# Nanobody edits against ribosome maturation factor RimP

Target, RimP from a Flavobacteriales bacterium: MPPLLLSILMLNKETLIQLVGDYICENESIFLVYLNISKSNQIEILIDSFDGINIKNCISLSRYIESFLDRDVCDFSLQVASAGLSEPFKVFKQYKKNIGKCVNVFLKTGQELIGKMIDAEEGKGIILETSANKKEGKKKIKIIEQQSLSFDKIDKTKIVISF

Starting nanobody, numbered sequentially along the chain: QVQLQESGGGVVGPGGSLRLACAFSGRPISRFAMAWFRQTPGEERDFVAAILKATGFTSYGDFVEGRFTITRDNAKNTVNLQMNFLKPEDTADYYCAAYEFDLDGDESLYWGQGTQVTVSS

Computed backbone of the complex, before any changes:
């Protein structure tokens, strides 16, 4: 491997955010979901994509970040991964990515709602569509309701995984 | 074929200013992280300043102490180093560098031939 030549940036959260931003400017579908650096220099980065994320994206971003850091100056561990399907949404772009999909919304009241998220607006909330079948004699009648849920009433939202 | 050519070096008194330029050709400068390094005889190259390709985030060596400013002009395909309050310790050959990380994981580093800065009392 050729030597790393710009191993001169300070290791901190701001620098890492700038490096991630610098990387994803050329791939507009990729976005940052989570970034943390512990006091022991354990770095965790989660990314996702509107077009789908693969392990090559994670490996490439990891190598990009490492090219600017010098392990001779400080030790660190770097883990770059895709956001997990079973994890709650962490950023608004995850809501936007999943418009049209079935979600499980956990309200701060403790109530759980399952439905199709048909819209999401940053800083405001989502519109959730639910349906139920009713039997009236020999007919099945589908009842469709839409409700607006503000983000301040939502504890967490997860994608519903269908098999 | 990427080429880098530094200019703007010269002789200046202590406390003076110089503006170095690095003319970049062959490809758009916006595709590269750009940096300045300096070297005195018998020593390894010392980091001066860098600017990232997309965000424009800048970093400086500790010895700069706010005296130097790196800027990039994508329209002119140049990167510049404004050096103020120069000290005799700043006497060195100054080199422009361009760093490319391609998405397949290959790295390329290009160096200019340098420009001499002399700060004499």
């Amino acid at each position: 491997m050729p030597p790393l030549l710009l191993s001169i940036l300070m290791l901190n959260k701001e620098t890492l955010i700038q490096l991630v931003g610098d990387y994803i400017c050329e791939n507009e579908s990729i976005f940052l979901v989570y970034l943390n650096i512990s006091k022991s220099n354990q770095i965790e980065i989660l990314i996702d994509s509107f077009d789908g994320i693969n392990i090559k994206n994670c490996i490439s971003l990891s190598r990009y970040i490492e090219s600017f850091l010098d392990r001779d100056v400080c030790d660190f561990s770097l883990q770059v991964a895709s956001a997990g399907l079973s994890e709650p949404f962490k950023v608004f772009k995850q809501y936007k990515k999943n418009i049209g999909k079935c979600v499980n919304v956990f309200l701060k009241t403790g109530q759980e709602l399952i439905g199709k998220m048909i819209d999401a607006e940053e800083g405001k909330g989502i519109i959730l569509e639910t349906s139920a079948n009713k039997k009236e004699g020999k007919k099945k009648i589908k009842i469709i309701e839409q409700q607006s849920l503000s983000f301040d009433k939502i504890d967490k939202t997860k994608i519903v995984i269908s098999f | 074929q990427v080429q880098l050519q530094e200019s703007g070096g010269g002789v200046v008194g202590p406390g003076g200013s110089l503006r170095l330029a690095c003319a970049f050709s062959g490809r758009p400068i916006s595709r590269f992280a750009m940096a300045w390094f300096r070297q005195t005889p018998g020593e390894e190259r010392d980091f001066v300043a860098a600017i990232l390709k997309a965000t424009g985030f800048t970093s400086y060596g500790d010895f700069v102490e706010g005296r130097f400013t790196i800027t990039r002009d994508n329209a002119k395909n140049t990167v510049n180093l404004q050096m103020n309050f120069l000290k005799p310790e700043d006497t060195a050959d100054y080199y422009c560098a361009a760093y490319e990380f391609d998405l397949d994981g290959d790295e390329s580093l290009y160096w200019g031939q340098g420009t001499q800065v002399t700060v004499s009392s």

All structures and effects on binding are computed predictions, not measurements.

## Trial 1

Binder Ala54 to Gly in CDR2 accompanies Phe101 to Tyr in CDR3. The alanine touches target Asp22 and Cys25, and the phenylalanine target Arg63 and Tyr64. Predicted binding is reduced, leaving the starting design as the running best. Tyr101 also reaches target Ser60, while Gly54 keeps only a backbone hydrogen bond to Asp22. Losing the methyl group may matter, but neither edit is isolated.

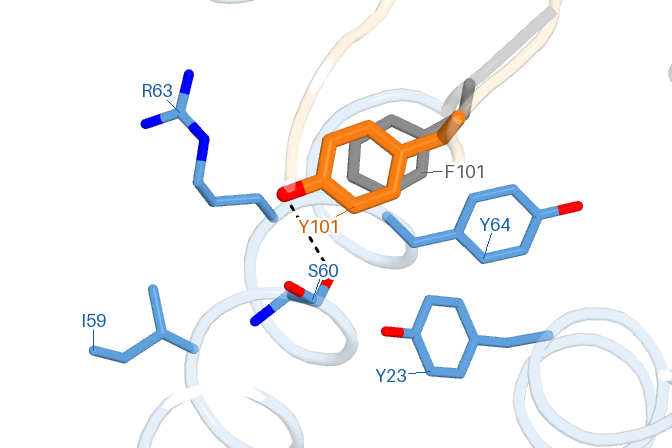
Phe101 to Tyr, with the old side chain gray, the new one orange, and target residues including Ser60, Arg63 and Tyr64 blue. These views use one predicted model apiece and draw its polar contacts as dashes; a bond that most other predictions lack is treated as absent in the text.

## Trial 2

The binder edits are Leu52 to Trp, Ala54 to Tyr and Phe101 to Ser. Leu52, in CDR2, rests against target Leu19, Asp22 and Phe68. The calculation strongly disfavors the combination. No reliable placement emerges; crowding in CDR2 and loss of the CDR3 ring are both plausible causes.

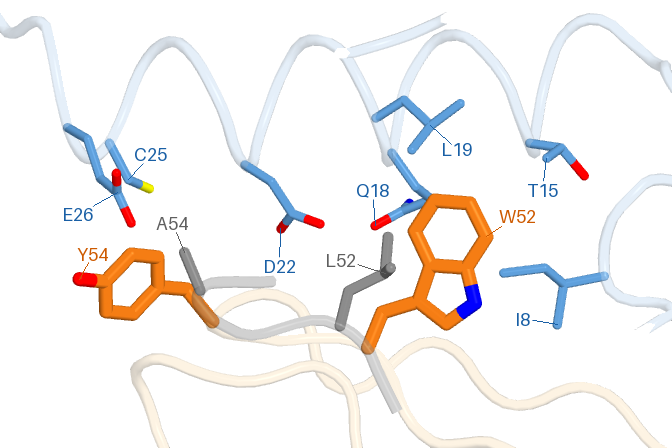
Leu52 to Trp and Ala54 to Tyr, with target Leu19, Asp22 and Cys25.

## Trial 3

This trial changes binder Ala35 to Phe, Ala54 to Met and Phe57 to Asn. Ala35 in CDR1 has no consistent partner, while Phe57 in CDR2 contacts target Gln18. The variant is a much poorer predicted binder. Its docking is uncertain, so contacts cannot explain the loss.

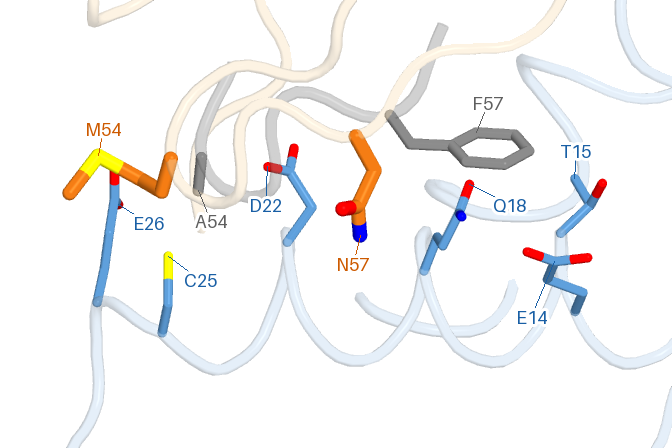
Ala54 to Met and Phe57 to Asn, with target Gln18, Asp22 and Cys25.

## Trial 4

Binder Leu52 to Pro and Phe101 to Tyr alter residues lying against the target helices, at Leu19 and Tyr64 respectively. Predicted binding is greatly reduced, and the complex is poorly defined. Proline may distort CDR2 while also removing leucine's nonpolar contacts, though it is not tested alone.

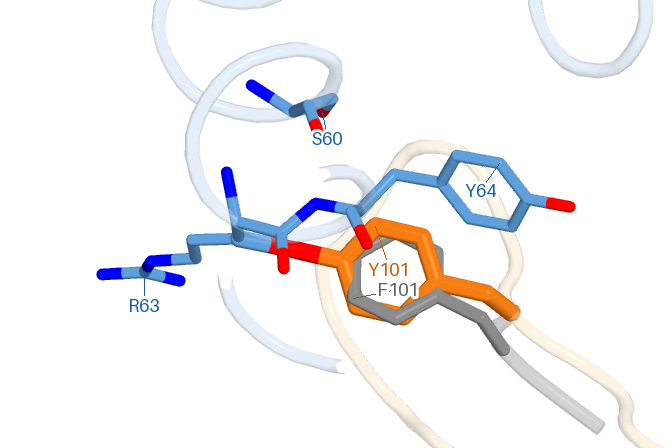
Phe101 to Tyr, with target Ser60, Arg63 and Tyr64.

## Trial 5

Binder Thr55 to Asn in CDR2 is paired with Gly105 to Trp in CDR3. The threonine contacts target Gly21 and Asp22, and the glycine grazes target Arg63. The pair is predicted to destabilize the complex. Asn55 gains hydrogen bonds to target Gln18 but loses Gly21, and Trp105 finds no lasting partner. The new bonds may not repay the cost of removing water from polar groups.

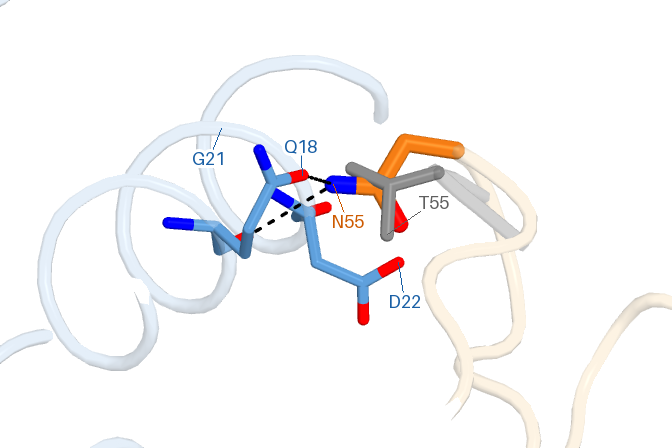
Thr55 to Asn, with target Gln18, Gly21 and Asp22.

## Trial 6

The binder receives Ala33 to Met in CDR1 and Glu107 to Ser in CDR3. The alanine touches target Phe68, while the glutamate brushes target Leu4 and Ser67. Predicted binding is essentially unchanged, and neither edit is kept. Met33 still meets Phe68, Ser107 has no regular contact, and gains and losses elsewhere appear to cancel.

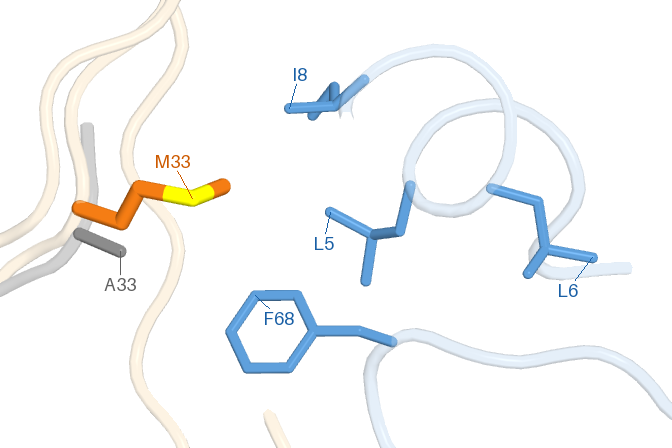
Ala33 to Met, with target Leu6, Ile8 and Phe68.

## Trial 7

Binder Leu52 to Phe, Phe101 to Gly and Leu109 to Tyr are combined. The first two positions contact the target helices, whereas Leu109 in CDR3 lacks a steady partner. The set is strongly disfavored by the calculation. Its contacts cannot be assigned, but glycine removes the ring that lay against target Arg63 and Tyr64, a likely cost.

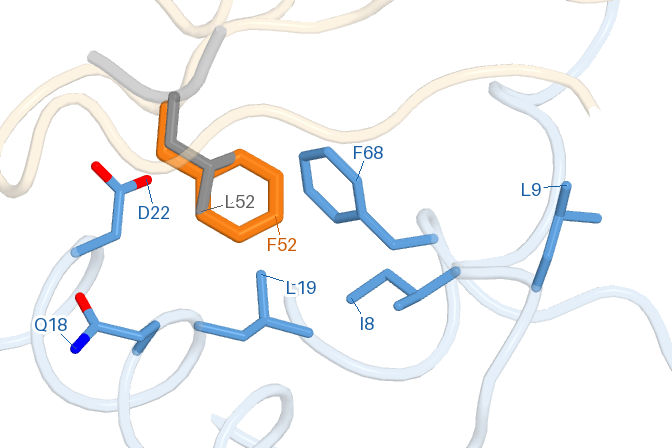
Leu52 to Phe, with target Leu19, Asp22 and Phe68.

## Trial 8

Binder Leu52 to Phe is tested alone, at the contact with target Leu19, Asp22 and Phe68. Predicted binding is reduced, and the placement is again uncertain. Leucine's shape probably suits this site better than a rigid ring does. The larger loss in trial 7 suggests that one or both accompanying edits did further harm.

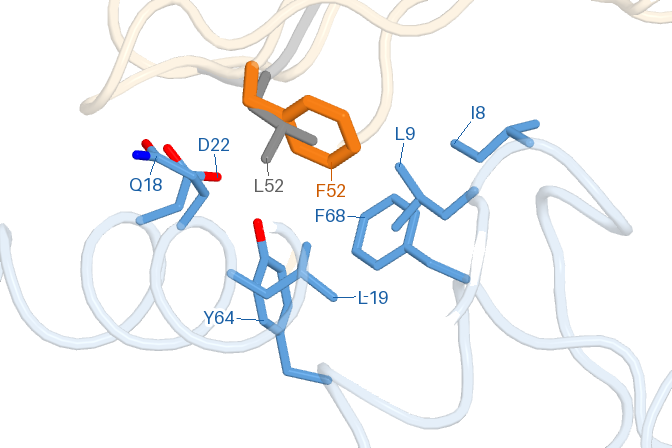
Leu52 to Phe, with target Leu19, Asp22, Tyr64 and Phe68.

## Trial 9

Binder Phe57 to Thr removes the ring beside target Gln18. The result is a poorer predicted binder, so the starting design remains the running best. No dependable geometry is obtained, but threonine probably offers too little surface to replace the ring.

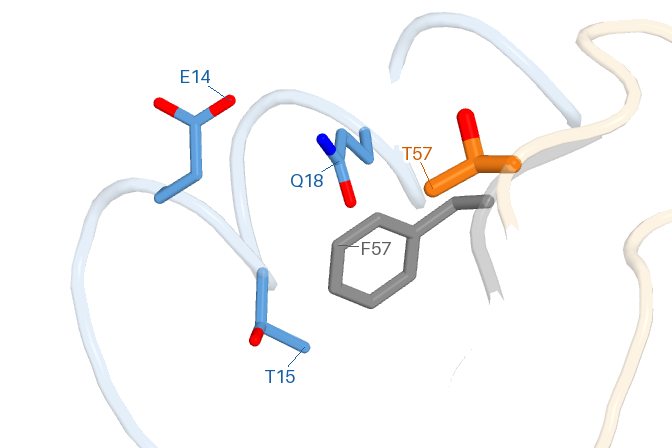
Phe57 to Thr, with target Glu14, Thr15 and Gln18.

## Trial 10

Binder Ala50 to Val enlarges a CDR2 residue that only just reaches target Ile8. Predicted binding is improved, and the variant becomes the running best. Val50 lightly touches target Leu9, while binder Lys53 and Phe101 gain packing against target Glu26 and Ser60 respectively. With so little direct contact, valine may act by adjusting how neighboring residues sit.

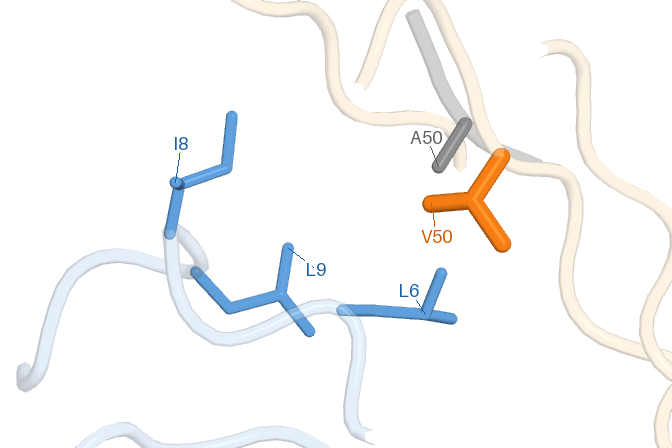
Ala50 to Val, with target Leu6, Ile8 and Leu9.

## Trial 11

The binder edits are Lys53 to His, Tyr99 to Ser and Leu109 to Met. Lys53 makes a salt bridge with target Glu26 and a backbone hydrogen bond to Asp22. Tyr99, in CDR3, touches target Leu4 and Phe68 and hydrogen bonds to Ser67; binder Leu109 also meets Leu4. The calculation disfavors the set, which is dropped. His53 hydrogen bonds to Asp22, Ser99 touches only target Leu6, and Met109 spans Leu4 and Leu6. Loss of the salt bridge or the tyrosine's contacts may be responsible.

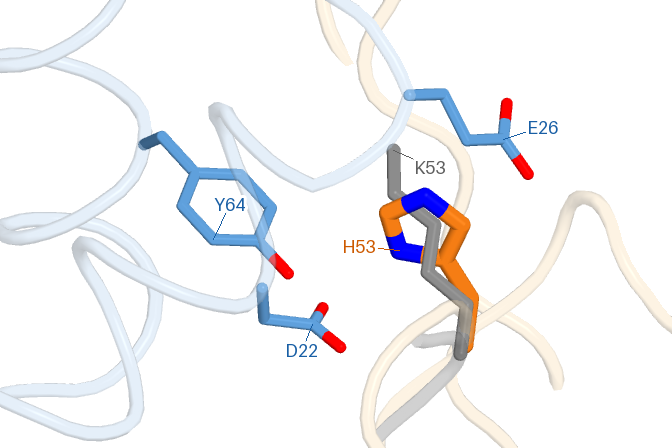
Lys53 to His, with target Asp22, Glu26 and Tyr64.

## Trial 12

Binder Asp102 to Asn and Glu107 to Asp both lie in CDR3. In the running best, Asp102 skims target Ser60 and Glu107 forms a salt bridge with target Arg63. The edits are predicted to stabilize the complex and are carried forward. Asp107 keeps the bridge and Asn102 adds a backbone hydrogen bond to Arg63, although binder Lys53 loses its own salt bridge. A better fit around the arginine may explain the pair's effect.

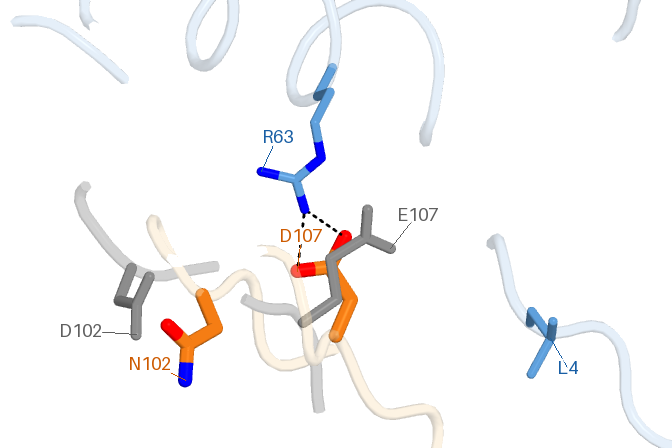
Glu107 to Asp and Asp102 to Asn, with target Leu4 and Arg63.

## Trial 13

Binder Tyr99 to Leu and Leu109 to Val shrink two side chains touching target Leu6; the tyrosine also engages target Ser67 and Phe68. Predicted binding is sharply reduced, and the running best stands. The nanobody shifts, leaving Leu99 against target Leu4 and Leu6, and Val109 against Leu4. As in trial 11, position 99 loses Ser67 and Phe68, suggesting that tyrosine's ring and hydroxyl help anchor the binder.

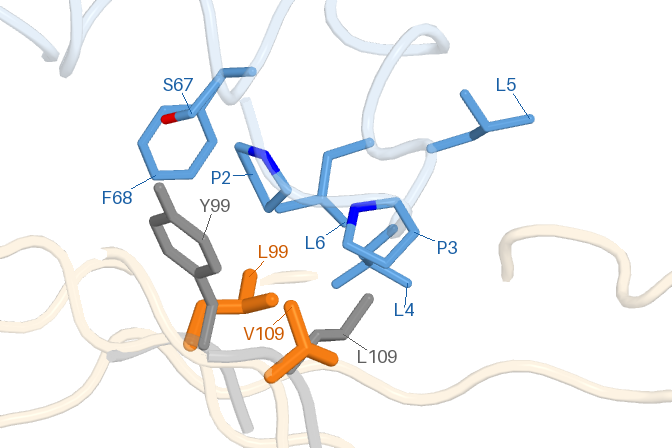
Tyr99 to Leu and Leu109 to Val, with target Leu4, Leu6, Ser67 and Phe68.

## Trial 14

Binder Ala35 to Ile joins two CDR3 edits, Leu103 to Pro and Ser108 to Lys. Leu103 makes marginal contact with target Tyr23, Ser60 and Arg63, and the others have no consistent partner. This better predicted binder becomes the running best. Ile35 nestles against target Leu6 and Ile8, Pro103 makes a backbone hydrogen bond to Arg63, and Lys108 grazes target Leu4. Added nonpolar burial and a stiffer loop could both contribute.

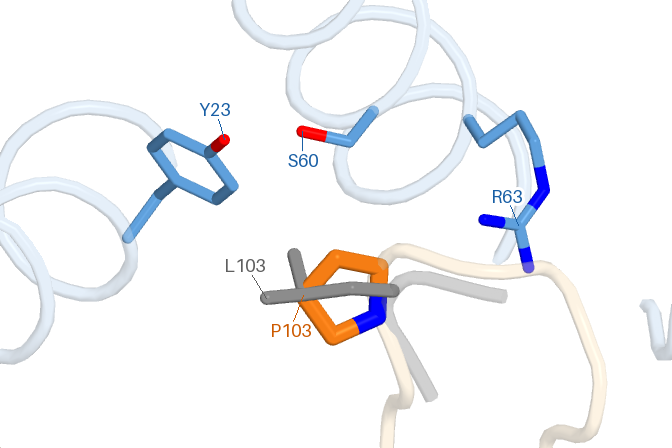
Leu103 to Pro, with target Tyr23, Ser60 and Arg63.

## Trial 15

Binder Arg31 to Lys in CDR1 accompanies Gly105 to Tyr. Arg31 now lacks a stable contact, and Gly105 brushes target Met1 and Arg63. Predicted binding is about unchanged, and the edits are not retained. Lys31 and Tyr105 only skim target Glu26 and Arg63 respectively, while binder Pro103 loses its hydrogen bond. Both edited positions appear peripheral.

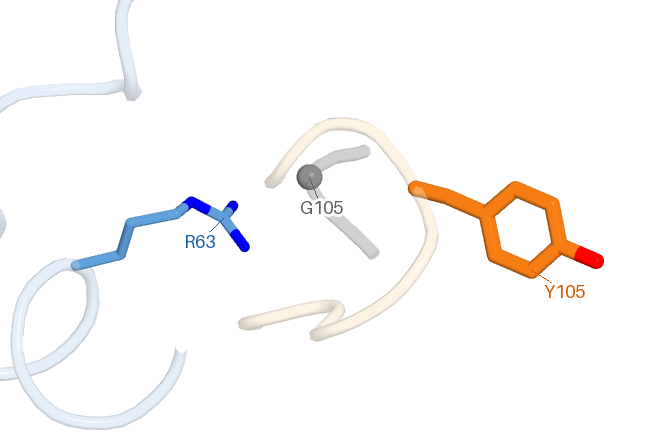
Gly105 to Tyr, with target Arg63.

## Final design and target preferences

The best design carries Ala35 to Ile, Ala50 to Val, Asp102 to Asn, Leu103 to Pro, Glu107 to Asp and Ser108 to Lys. It is a far better predicted binder than the start, with a confidently modelled interface.

Final sequence: QVQLQESGGGVVGPGGSLRLACAFSGRPISRFAMIWFRQTPGEERDFVAVILKATGFTSYGDFVEGRFTITRDNAKNTVNLQMNFLKPEDTADYYCAAYEFNPDGDDKLYWGQGTQVTVSS

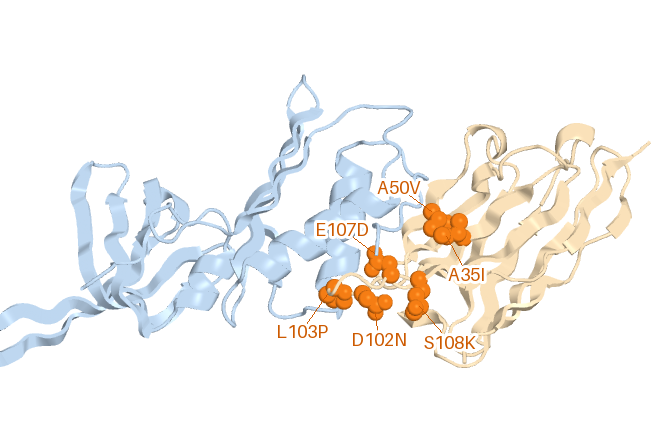
The final complex, with the target pale blue, the binder pale orange and side chains that differ from the start as orange spheres.

The predictions favor nonpolar cover for the target's Leu4, Leu6 and Ile8 loop, supplied by binder Ile35, Val50, Leu109 and framework Phe37 and Phe47. Against the target helices, they favor keeping binder Leu52, small residues at 54 and 55 that hydrogen bond to target Asp22, and aromatic Phe57, Tyr99 and Phe101 on the binder. Around target Arg63, they favor an acidic side chain at binder position 107 and backbone hydrogen bonds from Asn102 and Pro103.

The predictions argue against aromatic residues or proline at binder position 52, bulk or glycine at 54, and removal of the rings at 57, 99 and 101. Only the preferences at 50, 52 and 57 have support from single edits; the rest are inferred from combinations and modelled contacts.